Tuning a nanobody against a bacterial ABM domain-containing protein

The surface this nanobody covers on its target, a bacterial ABM domain-containing protein, combines helices, loops and strands. At its center is a nonpolar patch of methionine, phenylalanine and proline, bordered by charged side chains and accessible backbone. Every structure and every effect on binding described here is computed, not measured.

Target sequence: MPQGKEAKMIVRIGEFQAAEGKSEDLYDFLQSLSSYITQSKGCISYDVFRKYDSPESFAVIERWLSVEAHKASVDNFPKDQMKAAMPLFGRAPKGSYYQS

Starting nanobody: QVQLVESGGGLVQAGGSLRLSCAASGSTFSSYSYGWYRQAPGKQRELVAAILDDGITEYADSVKGRFTISRGNAKNTVYLQMNSLSVEDTAVYYCAAFRASSSSGGSYGPFSFYWGQGTQVTVSS

Predicted complex (target, then binder):
């Protein structure tokens, strides 16, 4: 099989766990970020996944042209939406960058 | 980078009071919002009280009128006064610092989010 060329990109994987009674609210919040994030310069994709057998847990998989593009999107994120997120988390979110 | 240390937990009879303290270090205290969360056995953590960086306070319905959150900016300390305690208030109580910030200084994405190790509150009947 010929060796395919893959576009260089950065994958950001975030892990989230909801506070007690907040699983659907956290899911809705993470989904609501899609319009801002996908319109940010350098964003390729933004996808929210439920953990298969843990209804309070979610992963977000993002694809970016660069780490700098992701950081710029974070730096410009609306403060009021971030304040509203505080009651939704049952653990500190965790995230890492990956490259292909 | 923010370190949070809770204190003031313990055993108290129903109807009694406790005051929890959360000492914050390692960053600018006034730029964070703070919350007290609790985790009862077998449950996820829940927010019980928050004091935002603009001074607005919020409370869970289950604690309104009984709990008061406050902050002493000069002492870099957040407090939770808990009155009229009942057995249902038994939990590990966690202090958390949270900054919805446009800066790149957080540990994950658009969040700067830190938790203490917790302090046990046990309410006996």
């Amino acid at each position: 099989m010929p060796q395919g060329k893959e576009a260089k990109m950065i994958v950001r994987i975030g892990e989230f766990q909801a506070a007690e009674g907040k699983s659907e609210d956290l899911y809705d919040f993470l989904q609501s970020l899609s319009s801002y994030i996908t319109q940010s310069k350098g964003c390729i994709s933004y996808d929210v996944f439920r953990k298969y057998d843990s209804p309070e847990s979610f992963a977000v998989i993002e694809r970016w042209l660069s780490v700098e593009a992701h950081k710029a999107s974070v730096d410009n994120f609306p403060k009021d939406q971030m304040k509203a997120a505080m009651p939704l988390f049952g653990r500190a979110p965790k995230g890492s960058y990956y490259q292909s | 980078q923010v370190q949070l240390v809770e204190s003031g937990g313990g055993l108290v009879q129903a109807g009694g009071s406790l005051r929890l303290s959360c000492a914050a270090s390692g960053s600018t205290f006034s730029s964070y919002s703070y919350g007290w969360y609790r985790q009862a056995p077998g449950k996820q953590r829940e927010l019980v009280a928050a004091i935002l960086d603009d001074g607005i306070t919020e409370y869970a319905d289950s604690v309104k009128g009984r709990f008061t959150i406050s902050r002493g900016n000069a002492k870099n300390t957040v407090y939770l006064q808990m009155n009229s305690l009942s057995v249902e208030d038994t939990a590990v109580y966690y202090c958390a610092a949270f900054r919805a910030s446009s800066s790149s200084g957080g540990s994950y994405g658009p969040f700067s989010f830190y938790w203490g190790q917790g302090t046990q509150v046990t309410v006996s009947s």

Numbering runs sequentially along each chain and follows no antibody scheme. Residues belong to the nanobody unless marked as the target's.

At the start, the long CDR3 loop lays F98, P110, F111 and F113 over the patch around target F77, M82, M86, F89 and P93. In CDR2, D53 and D54 form salt bridges with target K83. The framework also takes part, with Y37 hydrogen bonding to the backbone of target M86, and Q44 and R45 to target E20. Each round mutates the running best, which is initially this starting design.

1. What is modeled first is D53A, and it appears to leave binding about the same. Alanine removes this CDR2 position's salt bridge to target K83, and the bridge from D54 goes too, while L52 and E58 come to rest against the lysine. These charge pairs seem replaceable, perhaps because surrounding water weakens them. The mutation is not kept.

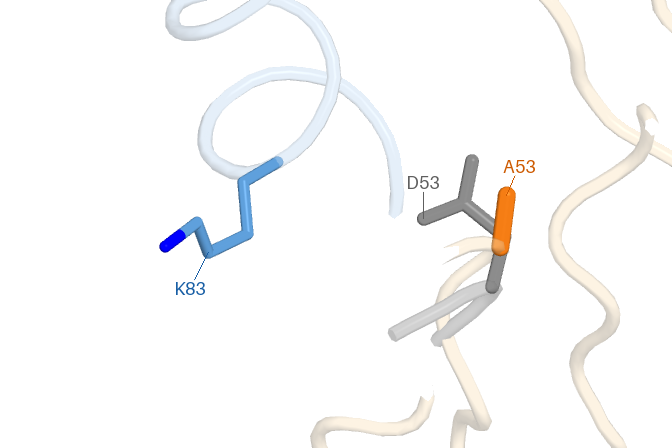
D53A beside target K83, with the old side chain in gray, the new one in orange and the target in blue. In every panel, a dashed line is a polar contact in that particular model; a bond that most other predictions lack is treated as absent in the text.

2. Together, S107E and F113K push predicted binding downward. In CDR3, S107 only grazes target R12, whereas F113 lies against target F89, A92 and P93. The mutant cannot be placed reliably, so its contacts are unknown. Putting a charge in place of a ring on nonpolar surface is a plausible cost, but the glutamate may also contribute. Both are dropped.

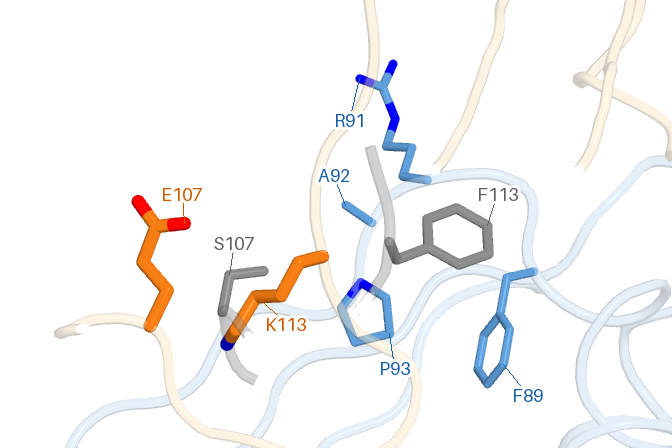
F113K and S107E, with target F89, R91, A92 and P93.

3. Following G109Y and P110L, the nanobody is predicted to bind about as strongly as before. In CDR3, tyrosine replaces a glycine that makes little contact, reaching target F16 and hydrogen bonding to target E62. Leucine keeps the proline's contacts with target V74 and F77 but loses target M82. Gains and losses may cancel, and the starting design stays.

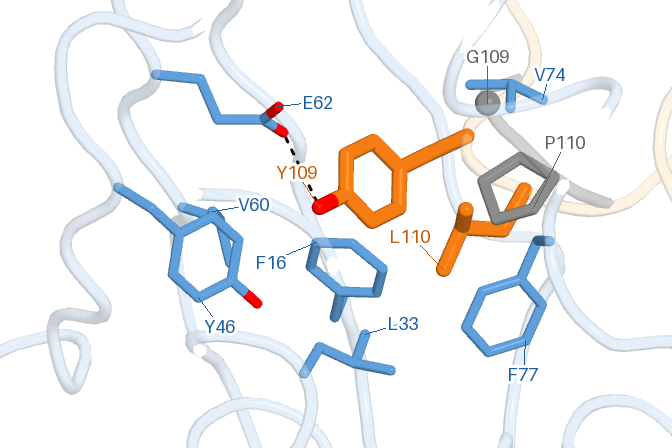
G109Y and P110L among target residues including F16, E62, V74 and F77.

4. Set against the running best, S102K roughly matches it in predicted binding. This CDR3 position rests against target D75 as either serine or lysine, and no salt bridge appears. Placing opposite charges near each other does not ensure that they pair. Serine stays.

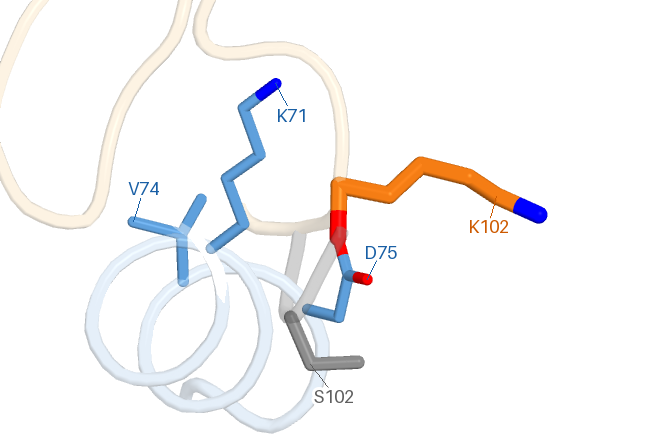
S102K near target K71, V74 and D75, with the old nanobody overlaid on the new pose.

5. The mutation modeled here is L52V, and binding appears largely unaffected. Leucine at this CDR2 position only skims target M86, and the shorter valine only skims target K83. Neither engages the helix firmly, so there is probably little to lose. Leucine stays.

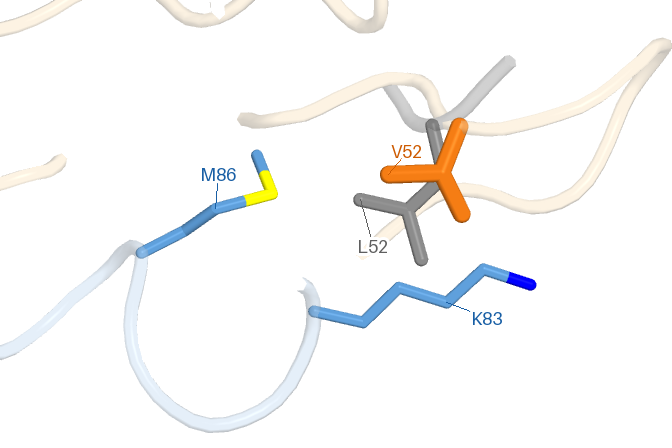
L52V, with target K83 and M86.

6. Basically, S31A and S104D move predicted binding neither up nor down. Position 31 in CDR1 and position 104 in CDR3 have no lasting contact with the target before or after. Some contacts shift elsewhere without evident net benefit, and neither mutation is kept.

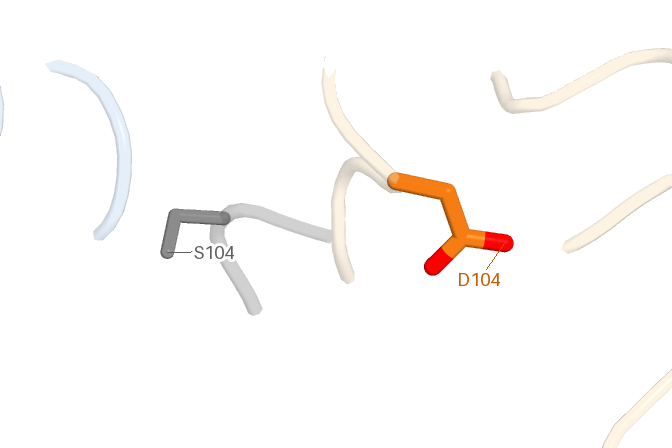
S104D, with the old nanobody overlaid on the new pose and no target residue near enough to draw.

7. After Y108D, the nanobody is expected to bind about as well as before. The CDR3 tyrosine spreads across target R12, G14, F16 and P93 through G95, while aspartate touches only target K94 and G95. The contacts do not explain why so much packing can go at no clear cost. Tyrosine stays.

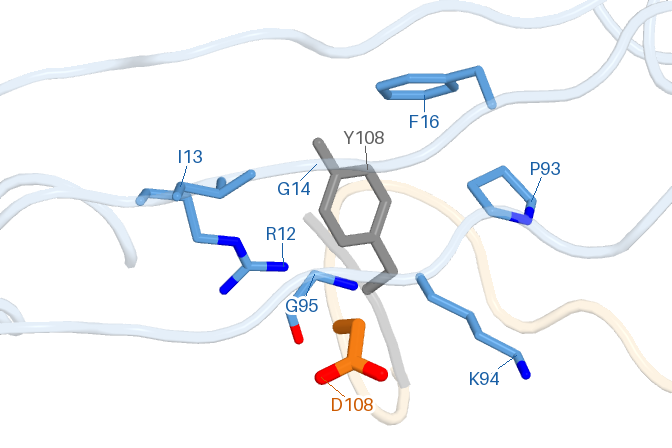
Y108D, with target residues including R12, F16, P93, K94 and G95.

8. Compared with the running best, L52Y outperforms it in predicted binding. Where leucine only brushes target M86, tyrosine lies against both target K83 and M86. Its longer, flat side chain plausibly spans a gap that leucine and valine leave open, and a ring suits methionine and the hydrocarbon stem of lysine. Elsewhere, the S103 backbone gains a hydrogen bond to target D75, and D53 loses its salt bridge. L52Y is carried forward.

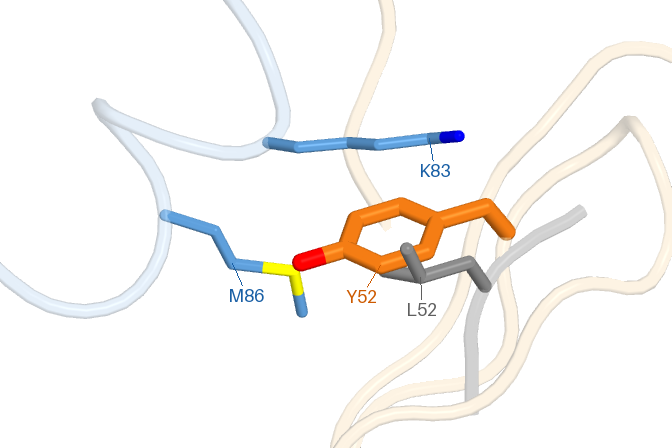
L52Y, with target K83 and M86.

9. Modeled next are E58W and Y108W, which appear to impair binding. In CDR2, W58 exchanges a marginal contact with target K83 for packing against target P87. In the running best, Y108 now hydrogen bonds to target E62, and tryptophan loses that bond along with contacts including target R12 and K94. That loss may matter, but the tolerance of Y108D in round 7 cautions against blaming position 108 alone. Both are dropped.

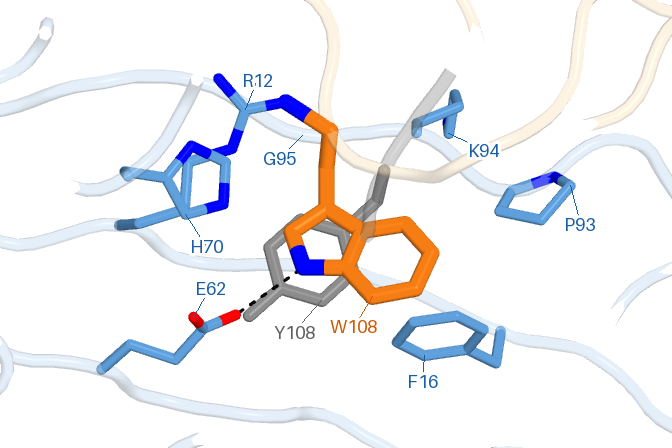
Y108W, with target residues including R12, F16, E62, P93 and G95.

10. On its own, S101P pushes predicted binding downward. The CDR3 serine scarcely reaches target V74 and D75, while proline settles against target V74 and M82. Contact increases, so the cost may lie in the backbone, where proline could restrict a shape the loop needs. The mutation is dropped.

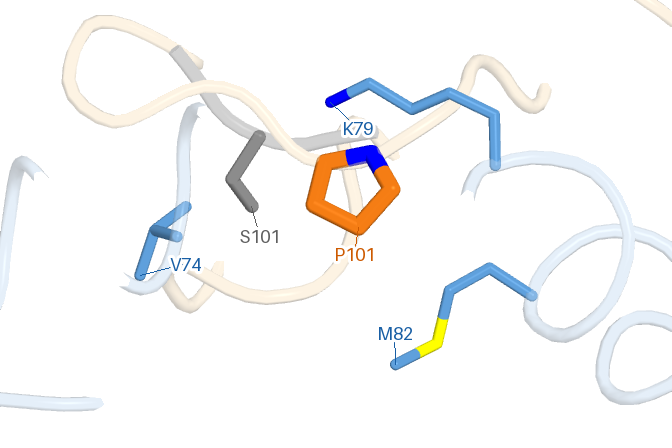
S101P, with target V74, K79 and M82.

11. Following S102N and S107R, the nanobody is predicted to bind more weakly. In CDR3, asparagine meets target D75 more fully than serine does, and position 107 keeps its backbone hydrogen bond to target R12. No lost contact explains the decline, though an arginine next to target R12 could be repelled by its like charge. Neither is kept.

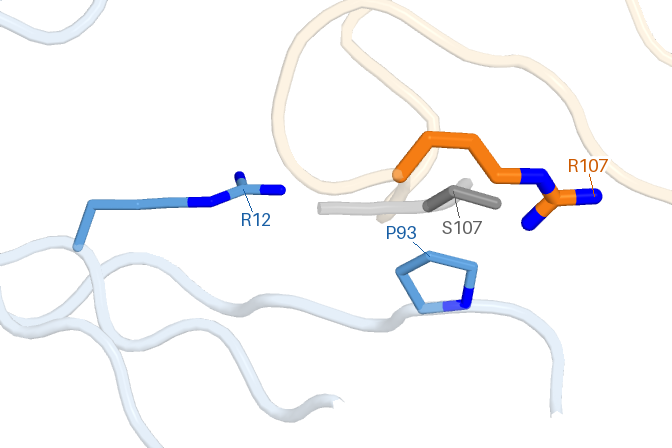
S107R, with target R12 and P93.

12. Set against the running best, S102K with P110V underperforms it in the prediction. Position 102 still only grazes target D75, and valine rests on target F77 as proline does, so the contacts offer little explanation. Since S102K was neutral in an earlier design, suspicion falls on losing the proline, whose ring may help shape CDR3. Both are dropped.

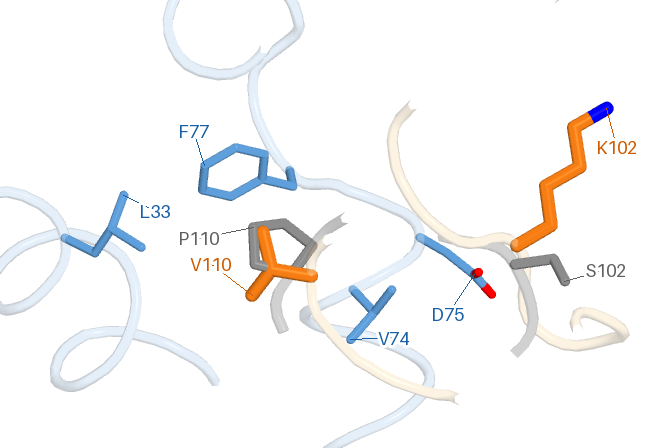
P110V and S102K, with target L33, V74, D75 and F77.

13. What is modeled in this round is Y52L with S103N, and the pair appears to impair binding. Leucine gives up the tyrosine's close fit against target K83 and M86. In CDR3, asparagine loses the serine's contact with target K71 and its backbone hydrogen bond to target D75. The result agrees with round 8, although either loss could contribute. The running best is unchanged.

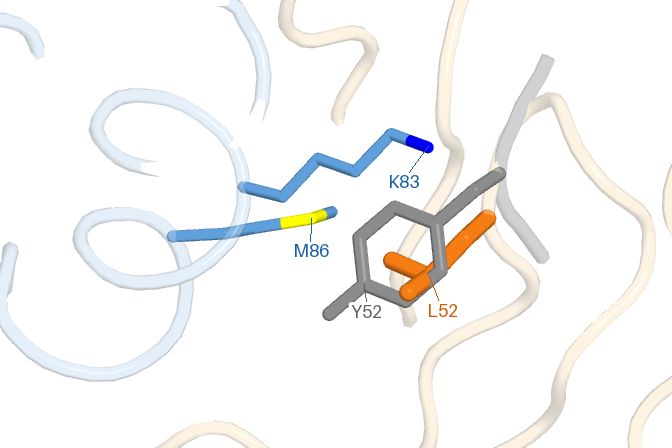
Y52L, with target K83 and M86.

14. Basically, S102Q leaves predicted binding where it is. Like serine, glutamine makes only glancing contact with target D75. As with lysine in round 4, extra length at this CDR3 position seems to buy nothing, and serine stays.

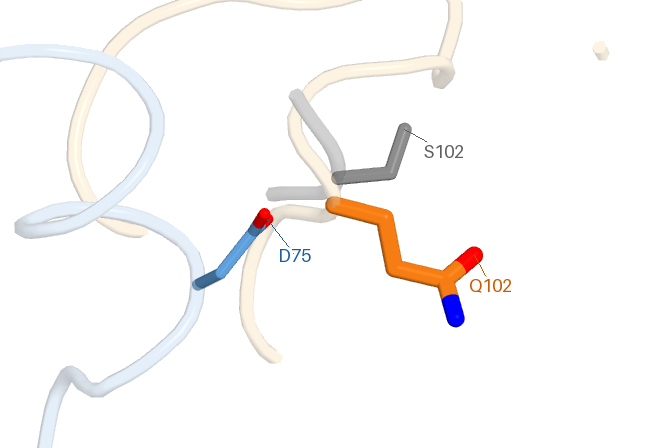
S102Q, with target D75.

15. After G35Y, the nanobody is expected to bind more weakly. The CDR1 glycine hardly reaches target M86, and tyrosine presses against it, but F111 loses its contacts with target F29 and A85. A ring added where there was no side chain may disturb the way CDR3 sits on the nonpolar patch. Glycine stays.

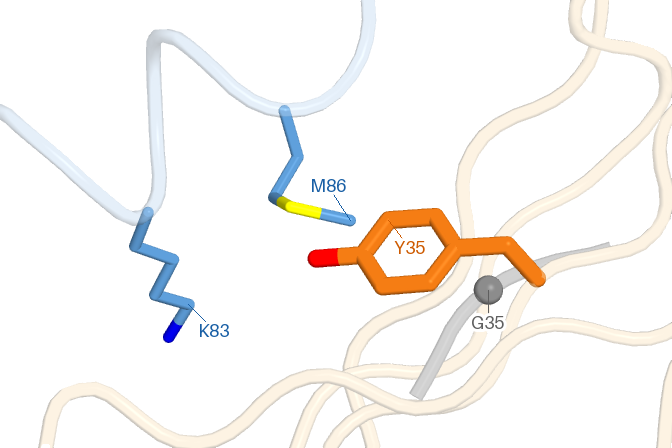
G35Y, with target K83 and M86.

16. Compared with the running best, G109Q outperforms it in predicted binding. The CDR3 glycine only brushes target R12 and V74, whereas glutamine hydrogen bonds to the backbone of target P93. A flexible amide is well suited to reaching a backbone group, which may explain a gain not seen with tyrosine, paired with P110L, in round 3. Contacts with target K83 also rearrange, as D53 and F98 engage it and Y52 and D54 let go. G109Q is carried forward.

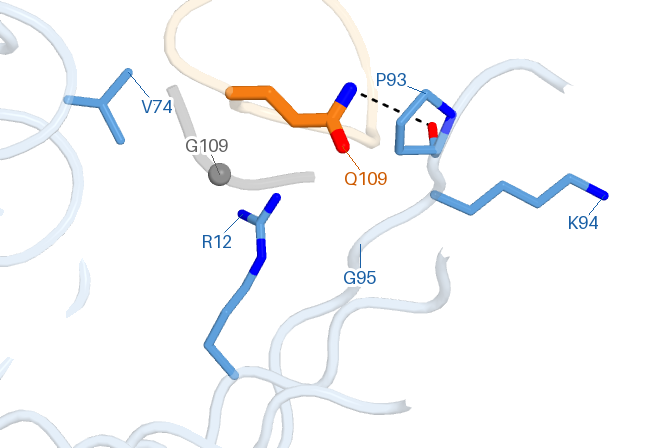
G109Q, with target R12, V74, P93, K94 and G95.

17. Modeled together, I56Q and S101G appear to enhance binding. Position 56 in CDR2 has no stable target contact in either form, and position 101 goes from none to a faint touch on target K79. Nearby, S102 settles against target D75. Direct contacts do not explain the gain. Glycine may let CDR3 relax, which would fit the cost of proline here, but neither mutation is tested alone. Both are carried forward.

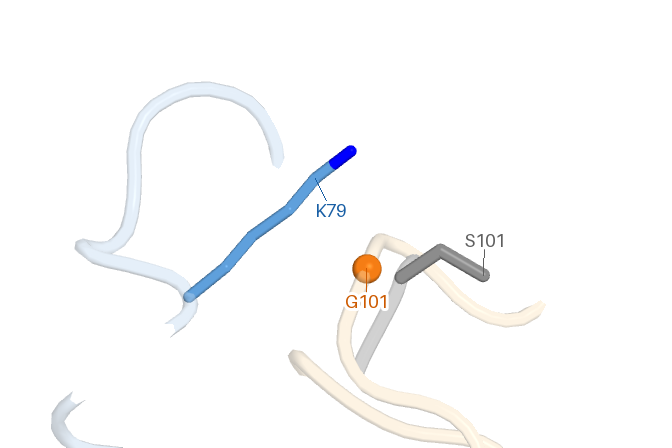
S101G, with target K79.

18. Together, Y52V and S107R push predicted binding sharply downward. Y52 by now only skims target M86 and P87, and valine only skims target K83. S107, however, hydrogen bonds through its backbone to target R12 and also bonds to the backbone of target G95. Arginine keeps neither bond, and Q109 loses its hold on target P93. Disruption of this network is a likely cause, though losing the tyrosine may add to it. Both are dropped.

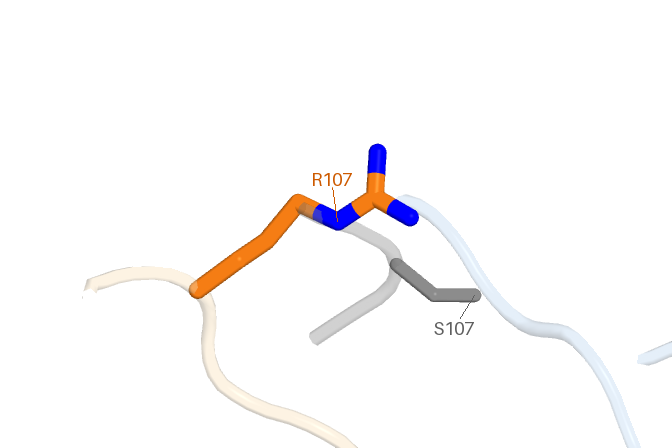
S107R, with the old nanobody overlaid on the new pose and no target residue near enough to draw.

19. Following G101Y and S107F, the nanobody is predicted to bind far more weakly. Tyrosine leans on target K79, which glycine only grazes, and phenylalanine lies against target G95. The hydrogen bonds of S107 disappear, and so again does the bond from Q109 to target P93. Ring packing seems a poor substitute for these bonds, and losing glycine's flexibility may also hurt. Neither is kept.

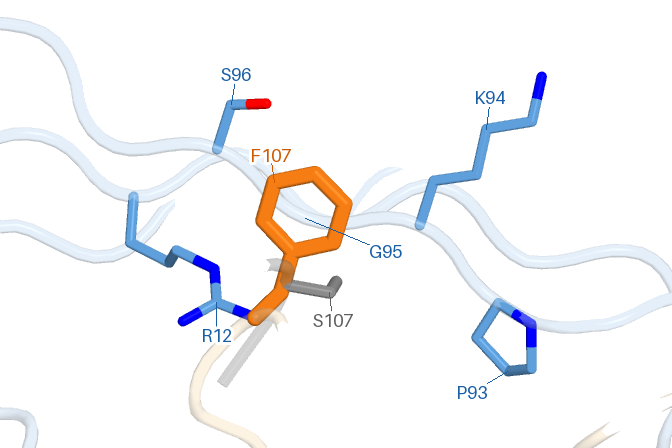
S107F, with target R12, P93, K94, G95 and S96.

The best design overall comes from round 17 and carries L52Y, I56Q, S101G and G109Q. It is predicted to bind far better than the starting nanobody, with moderate confidence in the modeled interface.

Final nanobody: QVQLVESGGGLVQAGGSLRLSCAASGSTFSSYSYGWYRQAPGKQRELVAAIYDDGQTEYADSVKGRFTISRGNAKNTVYLQMNSLSVEDTAVYYCAAFRAGSSSGGSYQPFSFYWGQGTQVTVSS

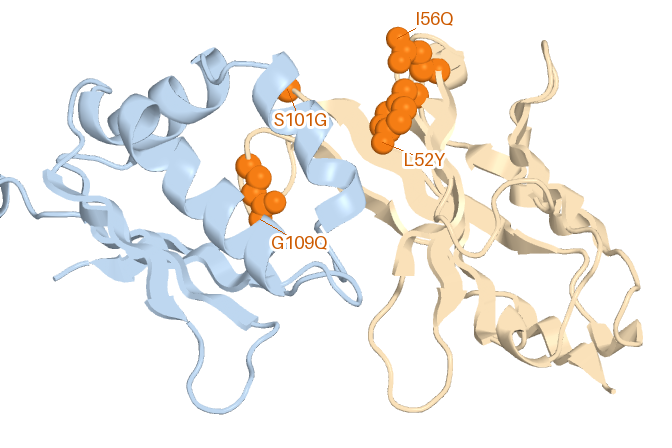
The final complex, with the target in pale blue, the nanobody in pale orange and the side chains that differ from the start as orange spheres.

Against this target, the predictions favor a nonpolar CDR3 center, with F98, P110, F111 and F113 covering target F77, M82, M86, F89 and P93. The framework flanks it, with L47 and W115 packing against the target and Y37, Q44 and R45 supplying hydrogen bonds. Of these positions only 110 and 113 are mutated, always in pairs, so the case for the others rests on modeled contacts.

Around that center, the predictions favor a small polar serine at 107 and a glutamine at 109, bonding to target R12 and to the target backbone at G95 and P93. They also favor tyrosine over leucine or valine at 52, glycine at 35, and glycine at 101 in company with Q56. Positions 53, 102 and 108 each tolerate at least one substitution without gaining from it.

The predictions disfavor a bulky ring at 35 and proline at 101. On the evidence of paired mutations, they also disfavor large or charged residues at 107, valine at 110 and lysine at 113. Added contact is best avoided where it risks unsettling the fit of CDR3.